# Exploring a nanobody against the exodeoxyribonuclease 7 small subunit

The target is the exodeoxyribonuclease 7 small subunit from Actinomycetes.

Target sequence: MTNAGTDDANADVREFGYERARDELVNVVKMLEQGGLDLDDSLQLWERGEALAQRCEEHLAGARERVEQALSLTDDEDEDDEYEDEDED

Starting nanobody, numbered sequentially along the chain: QVQLQESGGGLVQPGGSLRLSCAASGLTSSSNAMSWYRQAPGKERELVATTFYGSPIPQYADSVKGRFTISRDNAKNTVSLQMNSLKPEDTAVYYCNLNDIEYGEAVDYWGQGTQVTVSS

The two are predicted to dock like this:
Amino acid sequence: MTNAGTDDANADVREFGYERARDELVNVVKMLEQGGLDLDDSLQLWERGEALAQRCEEHLAGARERVEQALSLTDDEDEDDEYEDEDED
Amino acid sequence: QVQLQESGGGLVQPGGSLRLSCAASGLTSSSNAMSWYRQAPGKERELVATTFYGSPIPQYADSVKGRFTISRDNAKNTVSLQMNSLKPEDTAVYYCNLNDIEYGEAVDYWGQGTQVTVSS
Repeated sequence: MTNAGTDDANADVREFGYERARDELVNVVKMLEQGGLDLDDSLQLWERGEALAQRCEEHLAGARERVEQALSLTDDEDEDDEYEDEDED
Repeated sequence: QVQLQESGGGLVQPGGSLRLSCAASGLTSSSNAMSWYRQAPGKERELVATTFYGSPIPQYADSVKGRFTISRDNAKNTVSLQMNSLKPEDTAVYYCNLNDIEYGEAVDYWGQGTQVTVSS
């Protein structure tokens, strides 16, 4: 659950590929770790870092889904997780 | 190869203004941050201001917020620092910094520095 802010300062992150989002995240983490910024600026940077991390996770989820689909197409995965309960009274 | 060229330093009276500029060349990505640091005699280098390419969210040290403005031209990979209401304590060598990501790691590049002296 995210509280989508009312400002669009991080809207550009939605267009980032994985490598760019990851690289910018590394950048943001470095800036936060070295300190020296005033509190409000540090909080804005935290918000951008959160958006970048979420973008990275979106890409990773998509890659995982493609791997799962590939495994299904090779017919070596037989997962039937849907189990109907049998009610016996 | 990444190279940074600073300009704009000089001597100014208290209350005056200066504009620093830094041009970066040789960049391999657009995932970088450009910053200004400064180092006064006998003190450690400190962050002054930073901005990111693409969607610059300016970030400032407490001591300069409201007086300094960082801006960036992404097409030219040039960052500027407008310094207003200068004080003697702003006297320092100002360094341009570019933090670029290479092989997933942050790599810092530094300019040679430009002297700013605030004195009556």

Every structure and outcome here is a computed prediction, and none has been measured in an experiment.

## N32S and P58N

What happens when the nanobody takes N32S in CDR1 and P58N in CDR2? Predicted binding is improved. Position 32 only grazes target Asn27, before and after. Pro58 brushes target Asp41, and Asn58 adds equally faint contacts with target Met31 and Leu37.

The larger change is a shift in pose. Binder Leu47 moves from target Leu37 to Gln34, Pro56 settles against target Leu45, and the Gly54 backbone hydrogen-bonds to target Arg48. Meanwhile binder Gln59 leaves target Asp41, and Tyr60 loses its backbone bond to target Asp38. Removing a rigid proline may let CDR2 rearrange, though neither substitution is tested alone. Both enter the running best.

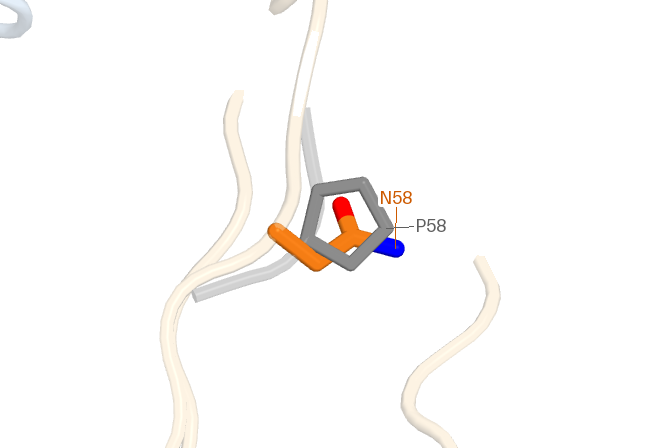
P58N, with the old binder laid onto the new pose, the old side chain gray and the new one orange; target residues, blue in close-ups, are too distant to appear here. These views use one predicted model apiece and draw its polar contacts as dashes; the text goes by what most predictions agree on, which may be fewer bonds.

## S30L

How does S30L, in CDR1, fare on its own? It is expected to hurt, and the running best keeps Ser30. The serine makes no lasting contact with the target, and the leucine variant cannot be placed reliably, so the contacts do not explain the loss. One possibility is that this part of the loop prefers a small polar residue to a bulky hydrophobic one.

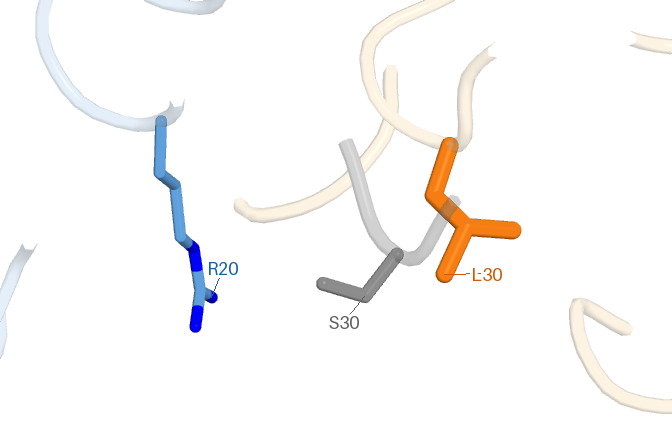
S30L, shown with target Arg20.

## S30Q, A33Y and F52L

What about S30Q and A33Y in CDR1, together with F52L in CDR2? The modelled interaction gets weaker, and none of the three is kept. In the running best, Ser30 has no regular partner and Ala33 just reaches target Asn27, but Phe52 lies against target Asn27, Val28, Met31 and Leu45.

The variant has no dependable pose. Leucine may cover that largely hydrophobic patch less well than an aromatic ring, or tyrosine may crowd the space around position 33, but these effects cannot be separated.

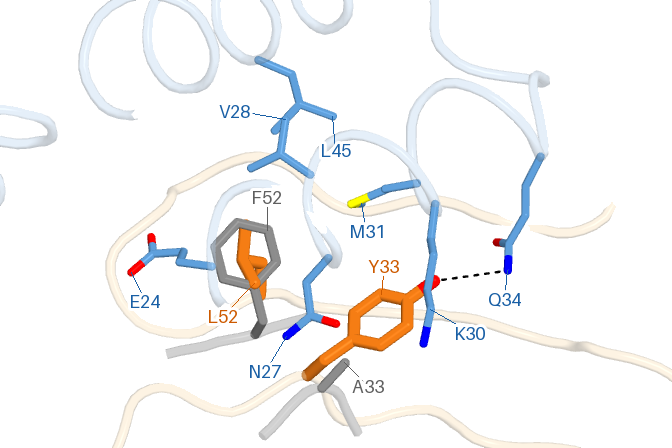
F52L and A33Y, with target residues including Asn27, Val28, Met31 and Leu45.

## G54D, N99V and I101L

Suppose G54D in CDR2 joins N99V and I101L in CDR3: which way does the prediction move? Predicted binding is greatly reduced, so the running best stands. Beforehand, the binder's Gly54 backbone bonds to target Arg48, Asn99 hydrogen-bonds to target Lys30, and Ile101 rests on target Asp23.

An aspartate near an arginine sounds attractive, yet glycine allows backbone shapes that other residues resist. Valine also lacks asparagine's hydrogen-bonding amide. Either could matter, but the variant yields no trustworthy structure in which to check.

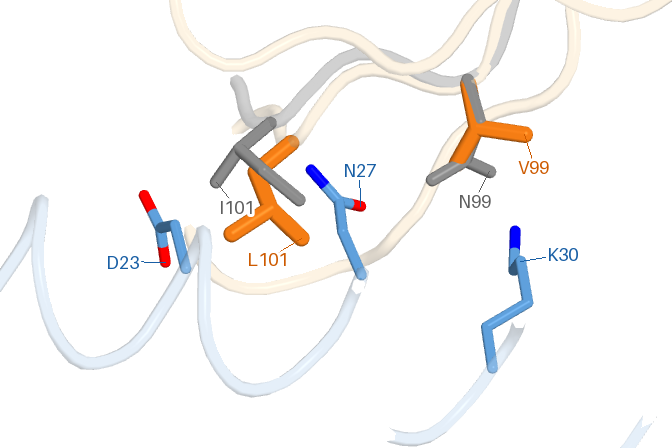
I101L and N99V, with the variant laid onto the earlier pose beside target Asp23, Asn27 and Lys30.

## Q59V and D108P

Do Q59V in CDR2 and D108P in CDR3 help or hurt? Together they are predicted to impair binding, and the pair is set aside. Binder Gln59 hydrogen-bonds to target Gln34 and the backbone of target Met31 and Gly35, while leaning on Met31 and Leu37. Binder Asp108 has no stable partner at this stage.

Valine cannot reproduce those side-chain bonds, and proline restricts the loop's backbone. With the variant's placement uncertain, neither can be singled out.

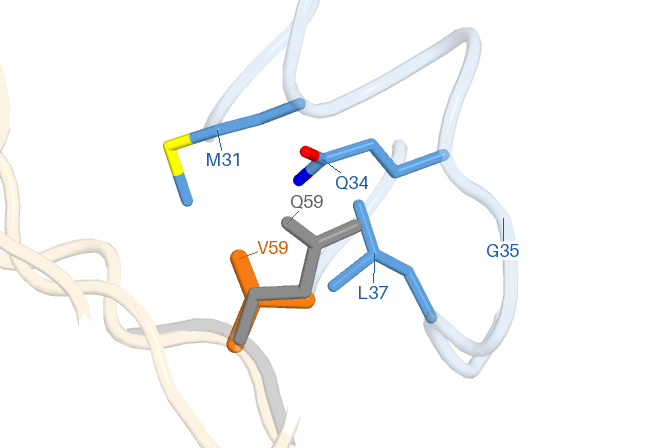
Q59V, with the variant laid onto the earlier pose beside target Met31, Gln34, Gly35 and Leu37.

## S31V, S32N and I57M

What follows from S31V and the reversion S32N in CDR1, plus I57M in CDR2? The combination is predicted to be deleterious and is dropped. In the running best, the Ser31 backbone bonds to target Asn27, Ser32 grazes that same residue, and Ile57 nestles among target Leu37, Asp41, Gln44 and Leu45.

Flexible methionine might fill that site less snugly than branched isoleucine. This remains a guess, since CDR1 changes too and no clear binding geometry emerges.

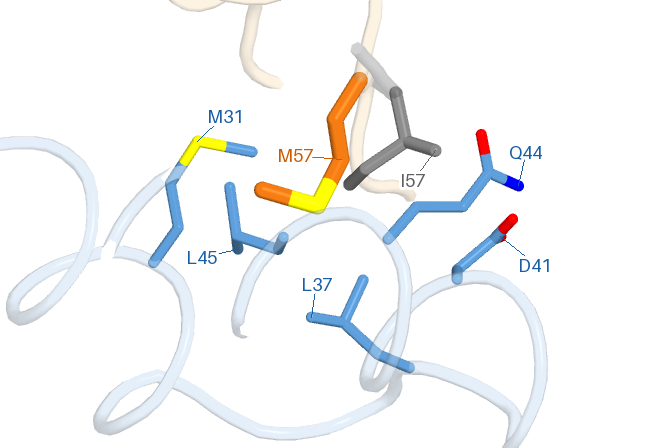
I57M, with the variant laid onto the earlier pose near target Leu37, Asp41, Gln44 and Leu45.

## S31N

What does S31N do by itself in CDR1? Predicted binding is essentially unchanged. Asn31 keeps the backbone bond to target Asn27 and adds packing against target Arg20 and Asp23, while binder Gln59 gains packing on target Gln34. Extra contact between polar groups may only repay the cost of displacing water. The running best retains serine.

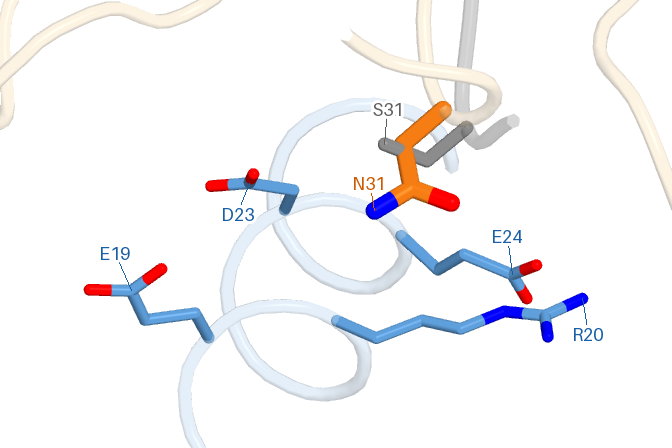
S31N, shown with target Glu19, Arg20, Asp23 and Glu24.

## S31R and Q59V

And if S31R in CDR1 is paired with Q59V in CDR2? The modelled interaction gets stronger, making this the running best. Arg31 loses serine's backbone bond to target Asn27 and sits near the similarly charged target Arg20. Val59 trades glutamine's hydrogen bonds for packing against target Asp41 and Leu45.

The pose shifts again. Binder Leu47 moves from target Gln34 to Met31, Ile57 reaches target Arg48, and Tyr60 recovers its backbone bond to target Asp38, while Gly54 and Pro56 let go of target Arg48 and Leu45. Valine plausibly suits the hydrophobic Leu45 in this arrangement. Since Q59V loses when paired with D108P, the accompanying substitution evidently matters.

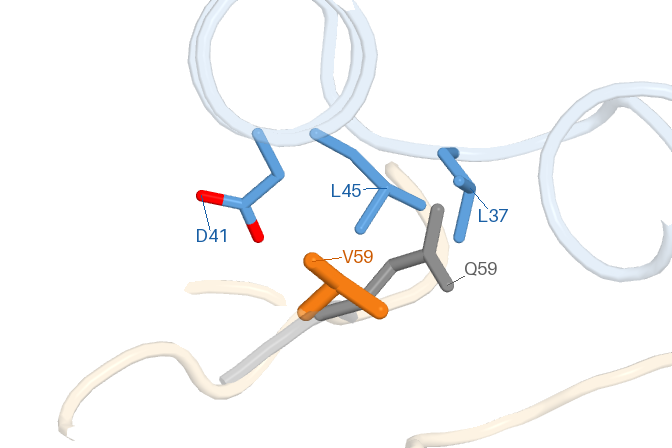
Q59V, with the old binder laid onto the new pose beside target Leu37, Asp41 and Leu45.

## R31S, I57F and V59Q

Where does the design land if R31S and V59Q undo that step while I57F is added in CDR2? Predicted binding falls sharply, and the running best stays. The step replaces binder Arg31 near target Arg20, Val59 against target Asp41 and Leu45, and Ile57 against target Gln44 and Arg48.

The reversions presumably give back the previous gain, and a phenyl ring may be too bulky at position 57. No reliable pose is available to confirm such crowding.

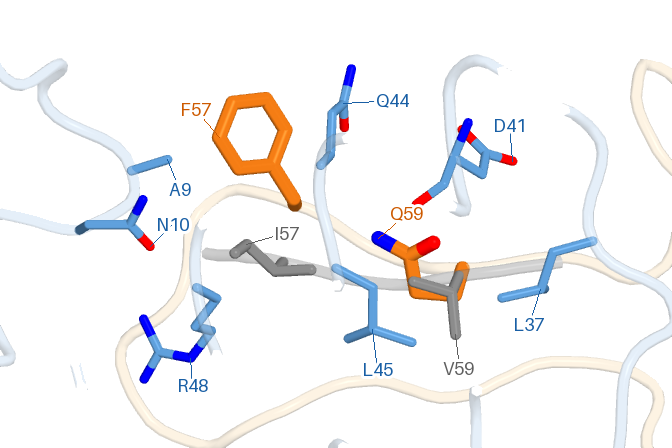
I57F and V59Q, with target residues including Leu37, Asp41, Gln44, Leu45 and Arg48.

## Y103G and D108P

How does CDR3 respond to Y103G with D108P? The pair is expected to hurt binding and is not adopted. Binder Tyr103 has no persistent target contact, but Asp108 now forms a salt bridge with target Lys30. The variant's position on the target is unresolved, yet proline cannot supply that charge, and leaving the lysine without an acidic partner is a plausible cost.

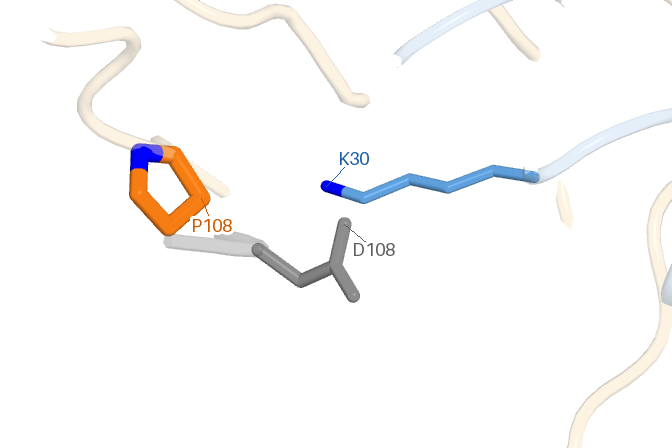
D108P, shown with target Lys30.

## I101V, Y103G and A106E

What if Y103G comes instead with I101V and A106E, all in CDR3? This set is predicted to improve binding, and all three are carried forward. Val101 keeps isoleucine's contact with target Asp23 and adds target Val26. Positions 103 and 106 start without regular partners; now Gly103 skims target Arg22 and Asp23, and Glu106 lies against Val26.

The backbone of binder Gly104 also gains a hydrogen bond to target Asp23. Smaller residues may let the loop settle closer to the helix, although the credit belongs to the group.

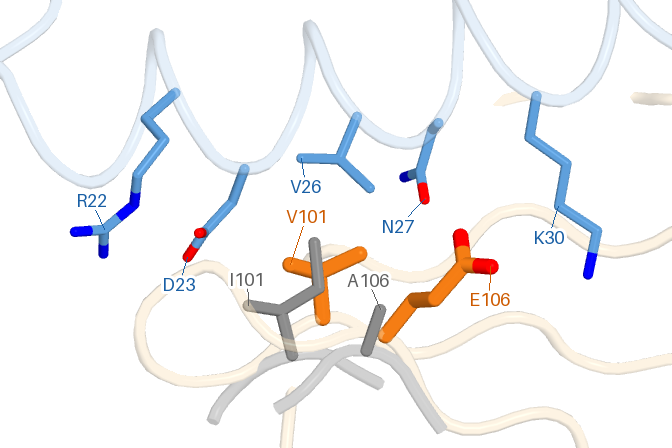
I101V and A106E, shown with target Arg22, Asp23, Val26, Asn27 and Lys30.

## T50M

What is the effect of T50M alone, in CDR2? It is predicted to be strongly deleterious, so threonine stays. Thr50 sits against target Met31, whereas the methionine variant finds no convincing pose. Two methionines can pack well together, but the short threonine probably already fills the room available here.

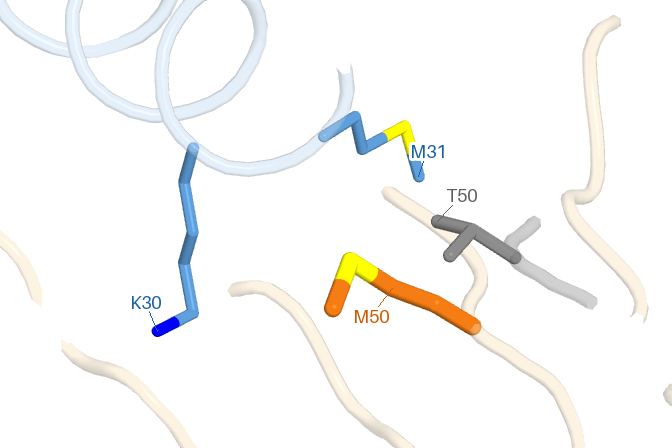
T50M, shown with target Lys30 and Met31.

## T28I

What is the effect of T28I alone, in CDR1? It is predicted to be beneficial and joins the running best. Neither threonine nor isoleucine makes a sustained target contact, so direct contacts do not explain the gain.

Elsewhere, binder Gly54 regains its backbone bond to target Arg48 and Glu106 forms a salt bridge with target Lys30, while Tyr37 loses its hydrogen bond to target Gln34. An indirect effect on loop shape is possible.

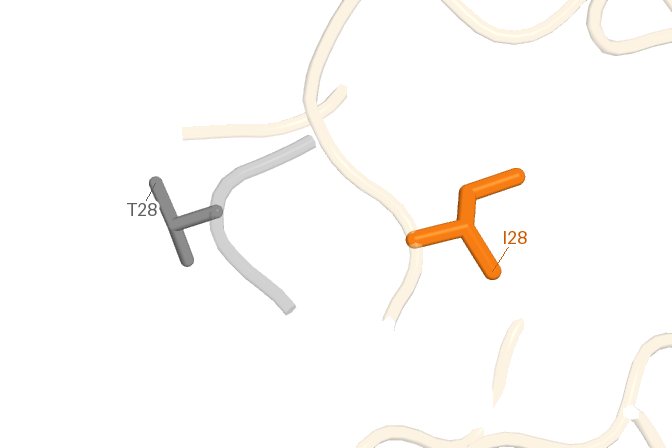
T28I, with the old binder laid onto the new pose and no target residue near enough to draw.

## I57L, D100E and D108P

Which way do I57L in CDR2 and D100E and D108P in CDR3 take the design? Predicted binding is improved, and the running best takes all three. Leu57 keeps isoleucine's contact with target Gln44 and exchanges target Arg48 for Leu45, a natural hydrophobic partner. Position 100 has no steady contact in either form. Pro108 gives up the salt bridge to target Lys30.

The backbones of binder Arg31 and Asn99 gain bonds to target Asn27, and Tyr37 bonds again to target Gln34 as binder Leu47 leaves it. Why might proline be tolerated now? Binder Glu106, absent in both earlier attempts, offers Lys30 another acidic partner. That fits the results without showing that proline itself helps.

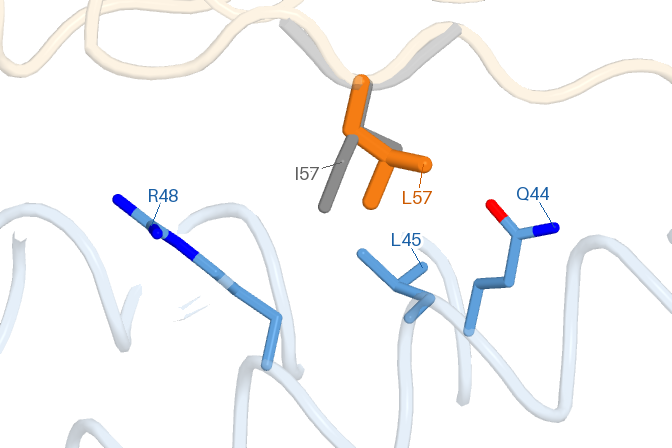
I57L, shown with target Gln44, Leu45 and Arg48.

## T50Y and G54E

What comes of T50Y and G54E, both in CDR2? The modelled interaction gets much weaker, and neither is kept. Tyr50 still touches target Met31, while Glu54 swaps glycine's backbone bond to target Arg48 for a salt bridge with target Arg20.

Binder Phe52 loses target Asn27 and Met31 and meets Glu24 instead; Val59 loses target Leu37, and Leu57 picks up target Arg48. The new salt bridge apparently cannot compensate for disturbed central packing. Every variant that enlarges position 50 or 54 has fared far worse, though only T50M isolates one of them.

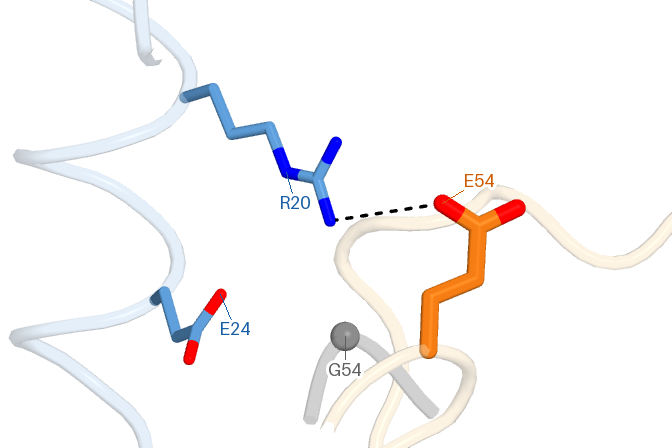
G54E, shown with target Arg20 and Glu24.

## N99D, V101I and E106A

How does N99D fare alongside the reversions V101I and E106A in CDR3? Predicted binding is reduced, leaving the running best in place. Asp99 forms a salt bridge with target Lys30 but loses asparagine's hydrogen bonds to target Asn27. Ile101 touches target Asp23 and Val26 just as valine does.

Ala106 gives up glutamate's salt bridge to Lys30 and keeps only glancing contacts, and binder Gly104 loses its bond to target Asp23. Moving the negative charge thus seems to preserve the lysine pairing at the expense of the surrounding hydrogen bonds.

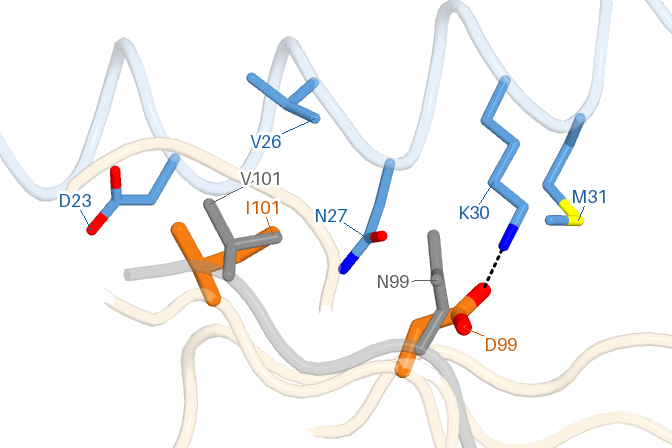
N99D and V101I, shown with target Asp23, Val26, Asn27, Lys30 and Met31.

## What this target wants

The best design overall carries T28I, S31R, N32S, I57L, P58N, Q59V, D100E, I101V, Y103G, A106E and D108P, and its predicted binding is far better than that of the starting nanobody.

Its sequence: QVQLQESGGGLVQPGGSLRLSCAASGLISSRSAMSWYRQAPGKERELVATTFYGSPLNVYADSVKGRFTISRDNAKNTVSLQMNSLKPEDTAVYYCNLNEVEGGEEVPYWGQGTQVTVSS

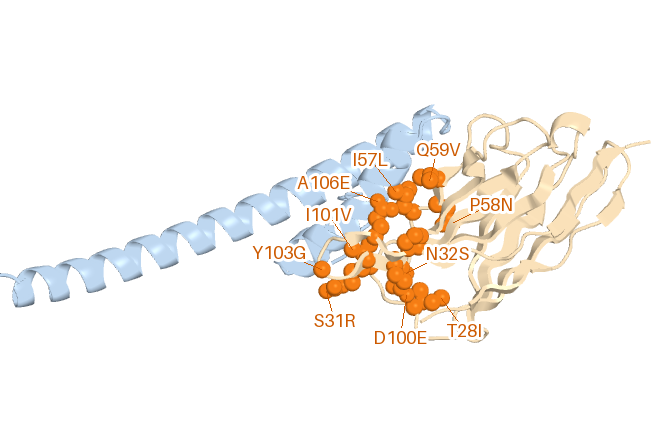
The whole final complex, with the target pale blue, the binder pale orange and the side chains that differ from the start as orange spheres.

The predictions favor a closely fitted hydrophobic center. Binder Phe52 lays an aromatic ring over target Val28, Met31 and Leu45, with Leu47 and a compact Thr50 against Met31. Medium-sized aliphatic residues, Leu57 and Val59, cover target Leu45 and its neighbors.

Around this center, they favor polar partners. Binder Asn99 and the Arg31 backbone bond to target Asn27, and Arg31 ends up in a salt bridge with target Asp23. In CDR3, a small Val101 meets target Val26, the Gly104 backbone bonds to Asp23, and an acidic Glu106 pairs with target Lys30. The framework contributes too: Tyr37 bonds to target Gln34, while the Tyr60 backbone and positively charged Lys65 hold target Asp38 and Asp41.

The predictions argue against methionine at binder position 50 and leucine at 30. With less certainty, because the substitutions come in groups, they also discourage replacing Phe52, Gly54 or Asn99, putting tyrosine at 50, or putting phenylalanine or methionine at 57. They favor preserving the central packing and its surrounding hydrogen bonds over trading either for a new salt bridge.